The target was sporulation protein YqfC from a Bacillota bacterium.

Target sequence: MRVGKQGKGKRFKAKVADFFELPSDVILDLPRLVLTGNQRLLIENHQGIIEYAKEVIRINTPIGELRISGEDLKIILITQEQVSVEGQIDKLDWRERGEDN

Starting minibinder sequence: DEEDDEDVLYFAITTDDGKEFLFVFDHSESGKDVLEMLMEILKVAYKSTKDENKKKKIEELRNRVVKALENGEDDEEMFRKAIVAMSRLLRIFQ

In silico complex, binder last:
């Protein structure tokens, strides 16, 4: 009773649905940012700290470099998955991935 | 009186042998002392892996820490360099 193999999925309709109203489905490799007021930022799925100064922190992520600008910035947590920053956060912007050695 | 708890850094690492470590650094600690503690952490990390490429990267990181200790930079810069080095160590074990 062995029959031919199955295996081909149908993906045409999924492609169209993905185009029009994509749910907030996770691209598997995205950073998550949780900002509490202008005083605390939690970053999940980071790829390391590029620069740490009191007015600028630069962090690599899978989608590019996150630049945190402010005053009295302190890093209060570092794990393989998370970085947490406290201080006065004035600006967050994204840039092309920065070089780290 | 609870302000002291808010002025710390938590650093957590899981090494190749599966051991988990949590280190707590007070931001008021001397940057030199933090860099010296990081030298000890690097020794533990070095012994925890048999991967030759990881050992080489840990040695390179240790050399950067030694340079930071030797340069006579101000204490706050040493503390910040220690934090960046901790992040580099975490990426070695990803």
């Amino acid at each position: 009773m062995r029959v031919g193999k199955q295996g081909k999925g149908k993906r045409f309709k999924a492609k169209v649905a993905d185009f029009f109203e994509l749910p907030s489905d996770v691209i598997l490799d995205l950073p998550r940012l949780v900002l509490t007021g202008n005083q605390r930022l939690l970053i999940e799925n980071h790829q390391g700290i590029i620069e740490y100064a009191k007015e600028v922190i630069r962090i690599n992520t899978p989608i590019g470099e996150l630049r945190i600008s402010g005053e009295d910035l302190k890093i209060i947590l570092i794990t393989q998955e998370q970085v947490s920053v406290e201080g006065q956060i004035d600006k967050l912007d994204w840039r092309e991935r920065g070089e780290d050695n | 009186d609870e302000e002291d708890d808010e002025d710390v850094l938590y650093f957590a690492i899981t090494t190749d042998d599966g051991k988990e470590f949590l280190f707590v650094f007070d931001h008021s600690e001397s940057g030199k002392d933090v860099l010296e503690m990081l030298m000890e952490i690097l020794k533990v990390a070095y012994k925890s892996t048999k991967d030759e490429n990881k050992k080489k990267k840990i040695e390179e990181l240790r050399n950067r820490v030694v340079k930071a200790l030797e340069n006579g930079e101000d204490d706050e810069e040493m503390f910040r360099k220690a934090i960046v080095a901790m992040s580099r160590l975490l990426r070695i074990f990803q």

All structures and binding outcomes described here were computed, and none was measured.

The first mutant carried Glu6Trp, in helix 1 of the binder, where the glutamate had no lasting contact with the target. Set against the starting design, its predicted binding was inferior. The tryptophan found no steady partner either, and binder Ile83 lost its packing against target Ile75. The contacts did not explain this distant effect, and the starting sequence remained the working design.

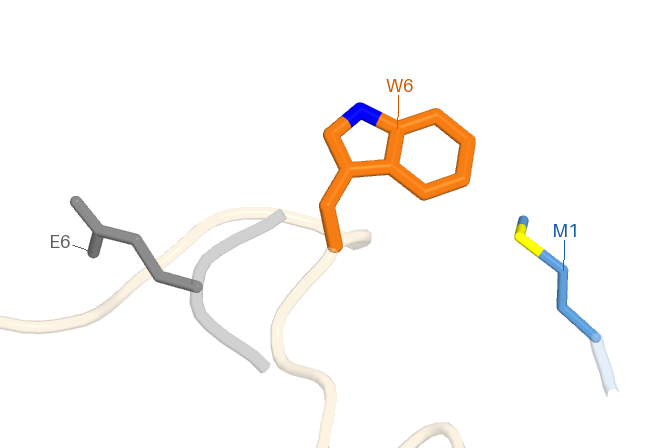
Glu6Trp near target Met1, with the old binder overlaid on the new pose, the old side chain gray, the new one orange and the target blue. Only one of the repeated predictions is pictured each time, with dashes for its possible hydrogen bonds; some don't hold up in repeat predictions, and the text doesn't count them.

Phe93Thr replaced a ring in helix 4 that only grazed target Gln80. It left the binder's modelled hold as it was. The threonine formed a hydrogen bond to Gln80 and the pose shifted, but a polar bond may gain little when it must compete with water. The mutation was not kept.

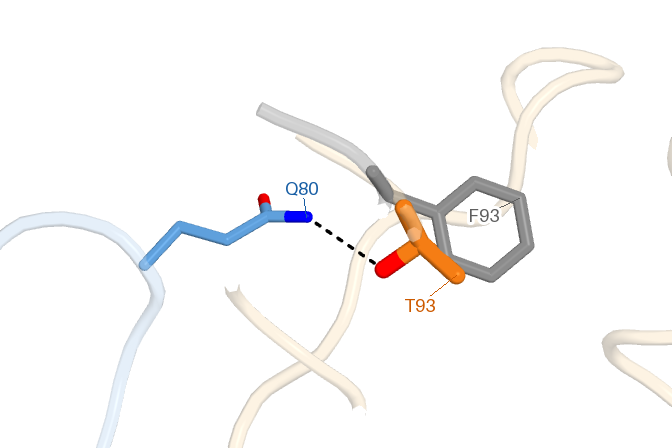
Phe93Thr beside target Gln80, with the old binder overlaid on the new pose.

Leu90Tyr altered a helix 4 residue that lay against target Ile78, Thr79 and Gln80. The predicted effect was weaker binding, and leucine stayed. Tyrosine reached the same residues, but the binder moved: its Asp7 lost a salt bridge to target Lys74, and its Leu9 parted from target Ile75 and Ile78. The larger ring probably could not fit without disturbing the rest of the interface.

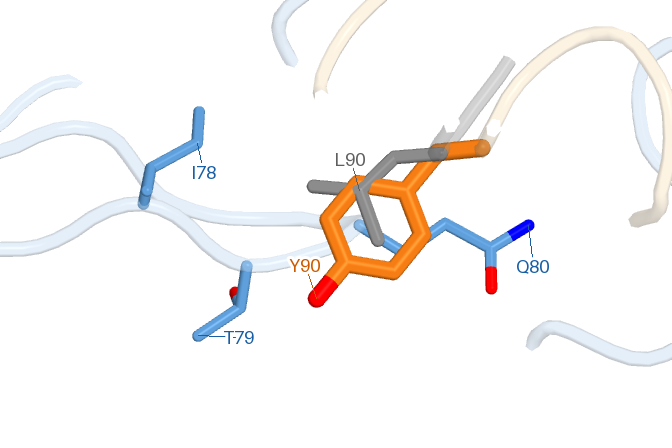
Leu90Tyr with target Ile78, Thr79 and Gln80.

Ser87Ile, also in helix 4, removed a serine that touched target Ile49 and hydrogen-bonded to its backbone. With this mutation introduced, computed affinity held steady. Isoleucine packed against target Gly48, Ile49 and Ile78, while binder Val84 reached Ile49 and binder Gln94 bonded to the backbone of target Gln80. The added contacts may simply have offset the lost hydrogen bond, and serine was retained.

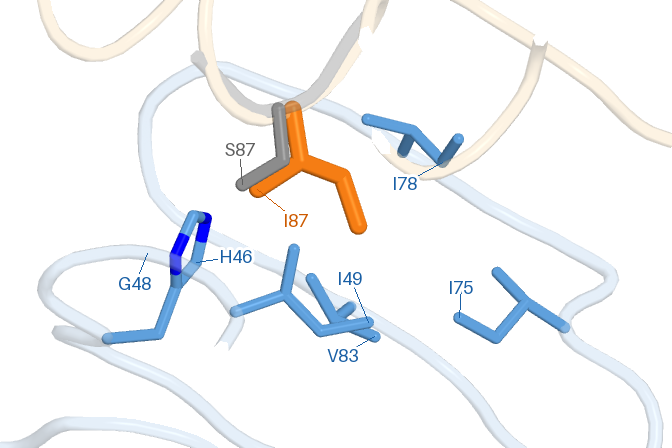
Ser87Ile among target His46, Gly48, Ile49, Ile75, Ile78 and Val83.

Arg91Met changed a helix 4 arginine that rested on target Gln47 and Gly48 and hydrogen-bonded to the Gln47 backbone. The mutant was a stronger predicted binder and became the working design. Methionine gave up the bond but lay along the target loop from His46 to Gly48. Binder Val84 also gained packing against target Ile49, as did binder Ser87 against Gly48. A flexible, uncharged side chain may have let the helix settle more snugly on this loop.

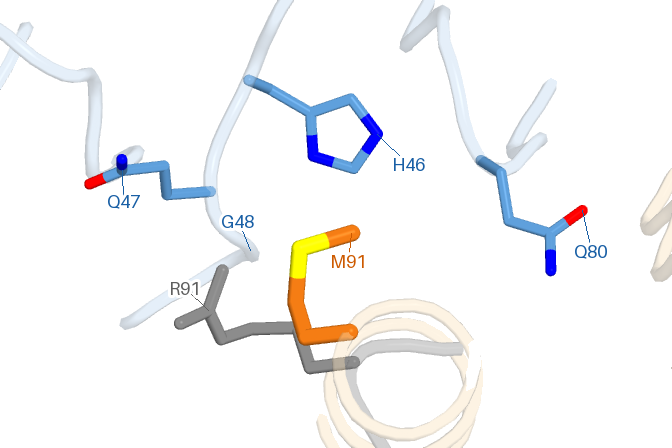
Arg91Met with target His46, Gln47, Gly48 and Gln80.

Leu35Ala shortened a helix 2 side chain that had no steady contact with the target. Compared with the working design, the mutant showed superior predicted binding, and Ala35 was carried forward with Met91. Alanine made no contact either, so the interface offered no explanation. A change in the binder's own packing was one possibility.

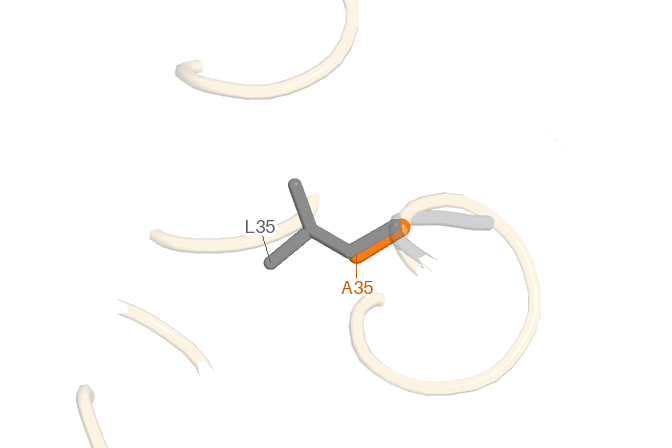
Leu35Ala, with no target residue near enough to draw.

The next mutant combined Asp5Lys in helix 1 with Ile83Val in helix 4. The aspartate had no regular target partner, whereas the isoleucine packed against target Tyr52 and Ile75. Together the mutations left the modelled hold tighter, and both entered the working design. Lys5 remained unengaged, and the smaller valine kept the same hydrophobic partners. In strand 1 of the binder, Tyr10 gained contact with target Leu77 as Leu9 lost target Ile78. Valine may have eased the fit, or lysine may have relieved repulsion in the binder's acidic N-terminus, but neither was tested alone.

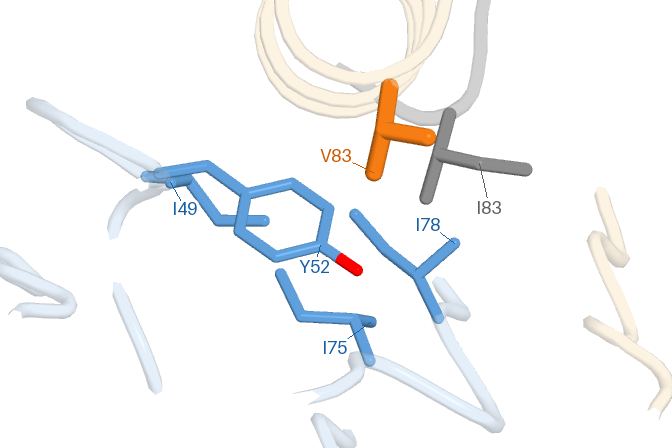
Ile83Val with target Ile49, Tyr52, Ile75 and Ile78.

Leu90Glu put an acidic group in place of the leucine covering target Ile78, Thr79 and Gln80. Binding was predicted to weaken, and the mutation was dropped. Glutamate only brushed Gln80, and the binder shifted its strand pairing: Val8 made backbone hydrogen bonds to target Ile76 and Ile78, while binder Tyr10 lost its bond to Ile76 and its packing against Leu77. The cost of burying a charge beside Ile78 was a plausible cause.

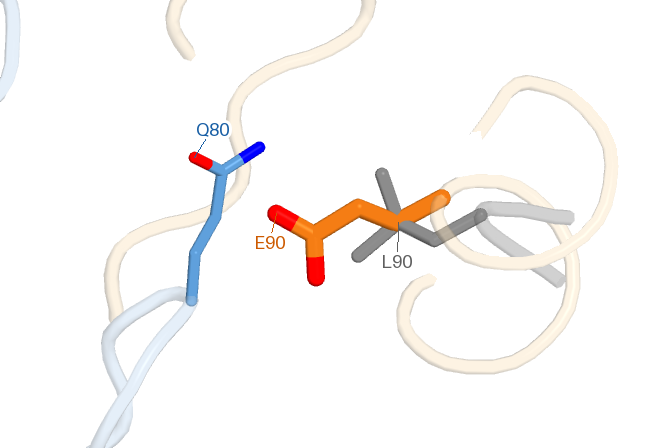
Leu90Glu near target Gln80, with the old binder overlaid on the new pose.

Glu76Met replaced a helix 4 glutamate that formed a salt bridge with target Lys54. With methionine in place, predicted affinity stayed about level. The bridge disappeared and no steady contact replaced it, suggesting that this ion pair contributed little on balance. The working design kept Glu76.

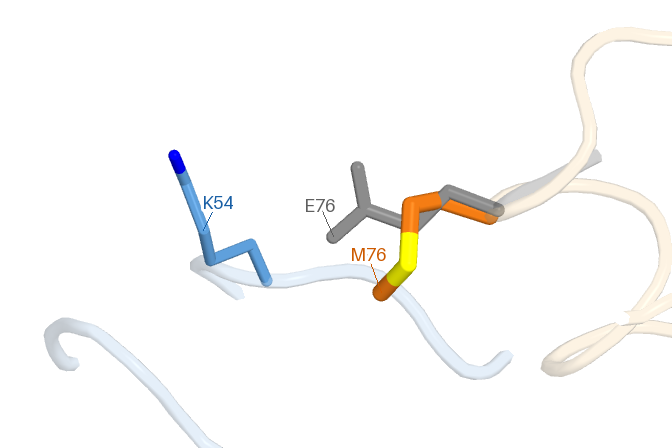
Glu76Met beside target Lys54.

Ala68Ile enlarged a helix 3 residue with no persistent target contact. The result was a comparable binder in the prediction, and it was not adopted. Isoleucine likewise did not engage the target, and the fold apparently had room for its bulk.

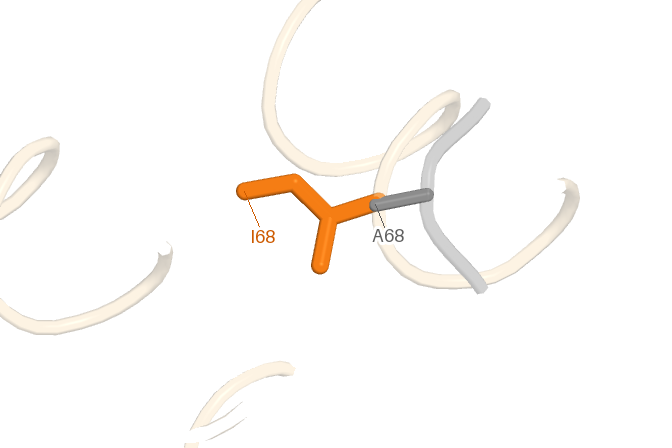
Ala68Ile, with no target residue within drawing range.

Asn63Lys added a positive charge to helix 3, at another position lacking a target partner. Its computed binding was indistinguishable from that of the working design. Lysine formed no lasting contact, probably because it lay too far from the target, and asparagine stayed.

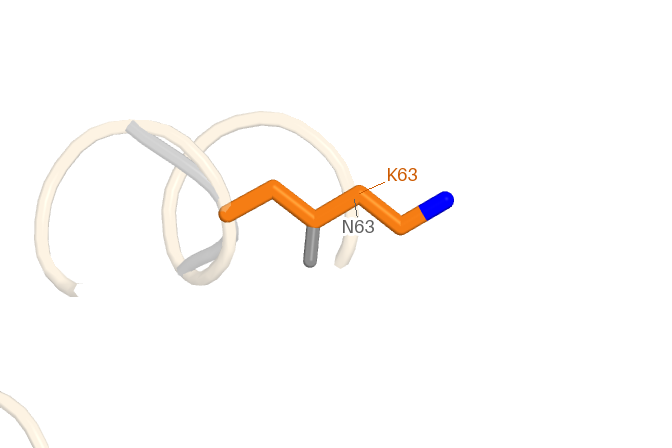
Asn63Lys, with the old binder overlaid on the new pose and no target residue close enough to show.

Leu90Asn was paired with Gln94Ser. The leucine had packed against target Ile78, Thr79 and Gln80, while the binder's terminal glutamine lightly touched target His46 and Gln80. The pair left the expected hold about the same and was not kept. Asparagine only skimmed the leucine's partners, but serine packed against Gln80. Binder Leu9 regained target Ile78, while binder Tyr10 lost target Leu77 and binder Thr14 lost its hydrogen bond to Gln80. Asparagine, neutral and close to leucine in size, may have been tolerated, or serine may have compensated for it.

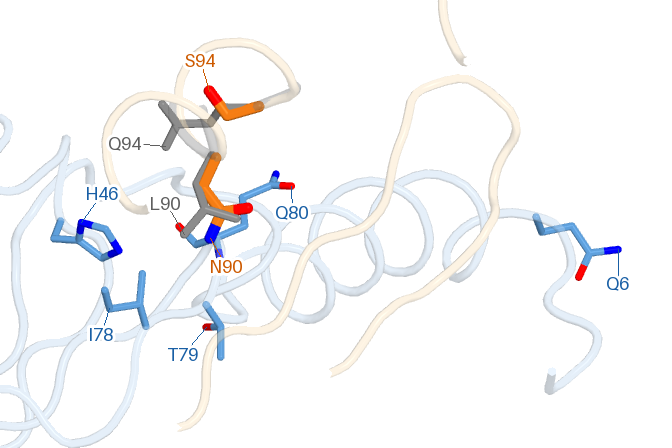
Leu90Asn and Gln94Ser with target Gln6, His46, Ile78, Thr79 and Gln80.

Phe11Ile, in strand 1, was combined with Leu90Ala. Both original side chains lay against target Ile78, with the leucine extending over Thr79 and Gln80. The computed effect was weaker binding, so neither mutation was retained. Ile11 still touched Ile78, but Ala90 kept only a backbone hydrogen bond to Gln80. Binder Leu9 and Ser87 gained contact with Ile78, while binder Tyr10 and Val83 lost target Leu77 and Ile75, respectively. Shrinking both side chains may have left Ile78 less well fitted, although their effects could not be separated.

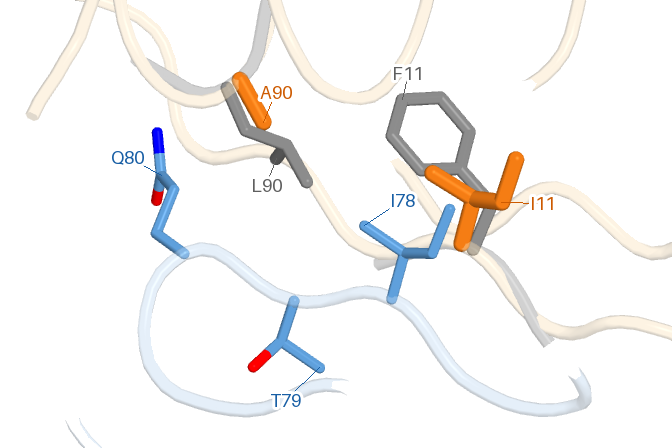
Leu90Ala and Phe11Ile with target Ile78, Thr79 and Gln80.

Glu73Leu changed a binder loop residue that had no stable contact with the target. On its introduction, modelled affinity held steady. Leucine found no partner either, so its hydrophobic surface presumably had nothing to add, and the working design was unchanged.

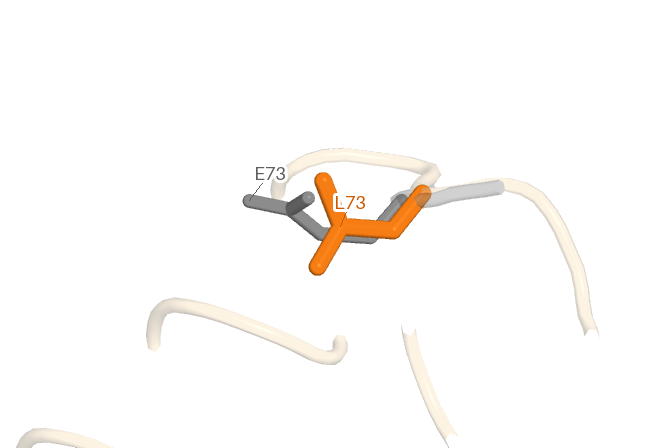
Glu73Leu, with the old binder overlaid on the new pose and no target residue near enough to draw.

Arg88Ile removed a helix 4 arginine in marginal contact with target Asp100. The mutant was predicted to be comparable to the working design and was set aside. Isoleucine made no steady target contact, though binder Ser87 gained packing against target Gly48. The glancing approach of opposite charges had probably mattered little.

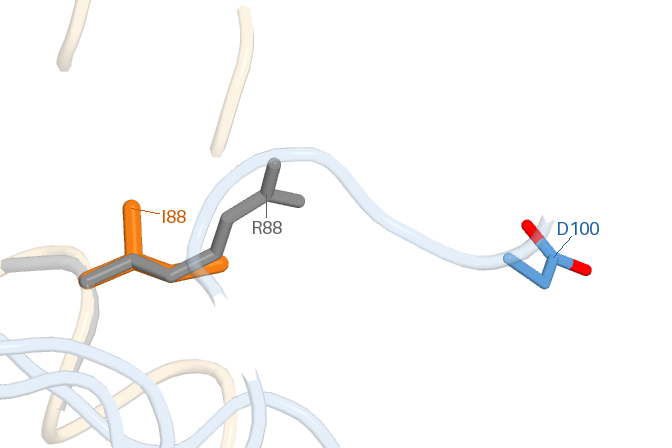
Arg88Ile near target Asp100.

Leu90Thr placed a smaller, branched residue where leucine met target Ile78, Thr79 and Gln80. Against the working design, its predicted binding was much the same, and leucine stayed. Threonine kept Thr79 and Gln80 but lost Ile78. In the shifted pose, binder Asp7, Leu9 and Met91 gained packing against target Lys74, Ile78 and His46, respectively, while binder Tyr10 and Ala12 lost target Leu77 and Thr79. A modest, neutral side chain seemed to allow these changes to balance.

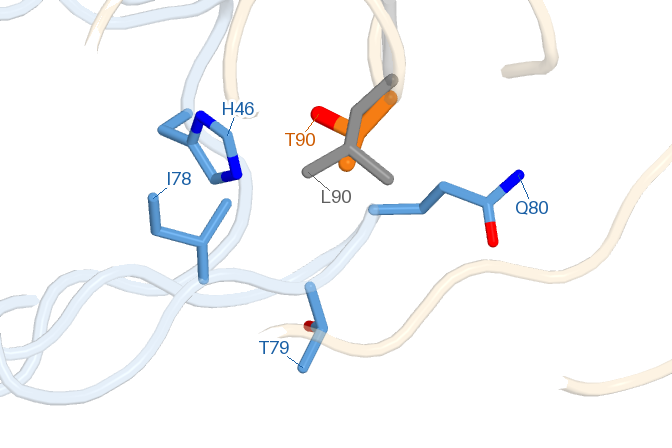
Leu90Thr with target His46, Ile78, Thr79 and Gln80.

The best design overall carried Asp5Lys, Leu35Ala, Ile83Val and Arg91Met. Its predicted binding was far better than that of the starting design, and its interface was modelled with confidence.

Final sequence: DEEDKEDVLYFAITTDDGKEFLFVFDHSESGKDVAEMLMEILKVAYKSTKDENKKKKIEELRNRVVKALENGEDDEEMFRKAVVAMSRLLMIFQ

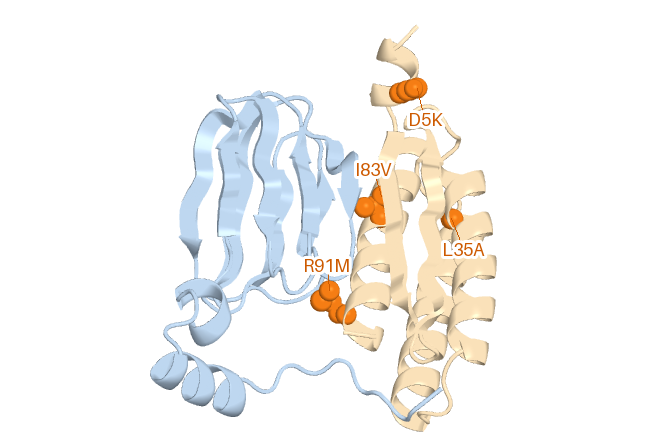
The final complex, with the target pale blue, the binder pale orange and the side chains that differ from the start as orange spheres.

The predictions favored a binder that paired a strand with the target and laid a helix alongside it. The backbones of binder Tyr10 and Ala12 bonded to the target strand at Ile76 and Ile78, while hydrophobic Leu9 and Phe11 covered target Ile75 to Ile78. Binder Asp7 and His27 met target Lys74 at one end, and binder Thr14 met target Gln80 at the other.

On binder helix 4, the favored design had a compact hydrophobic residue at 83 against target Tyr52 and Ile75, and methionine rather than arginine at 91 against target Gln47 and Gly48. Position 87 accepted serine or isoleucine beside target Ile49. Position 90 suited a medium-sized, uncharged side chain: leucine, threonine or, together with Ser94, asparagine. Away from the interface, Ala35 helped for reasons the contacts did not reveal. The predictions argued against a bulky ring or a negative charge at binder position 90, against shrinking positions 11 and 90 together, and against tryptophan at position 6.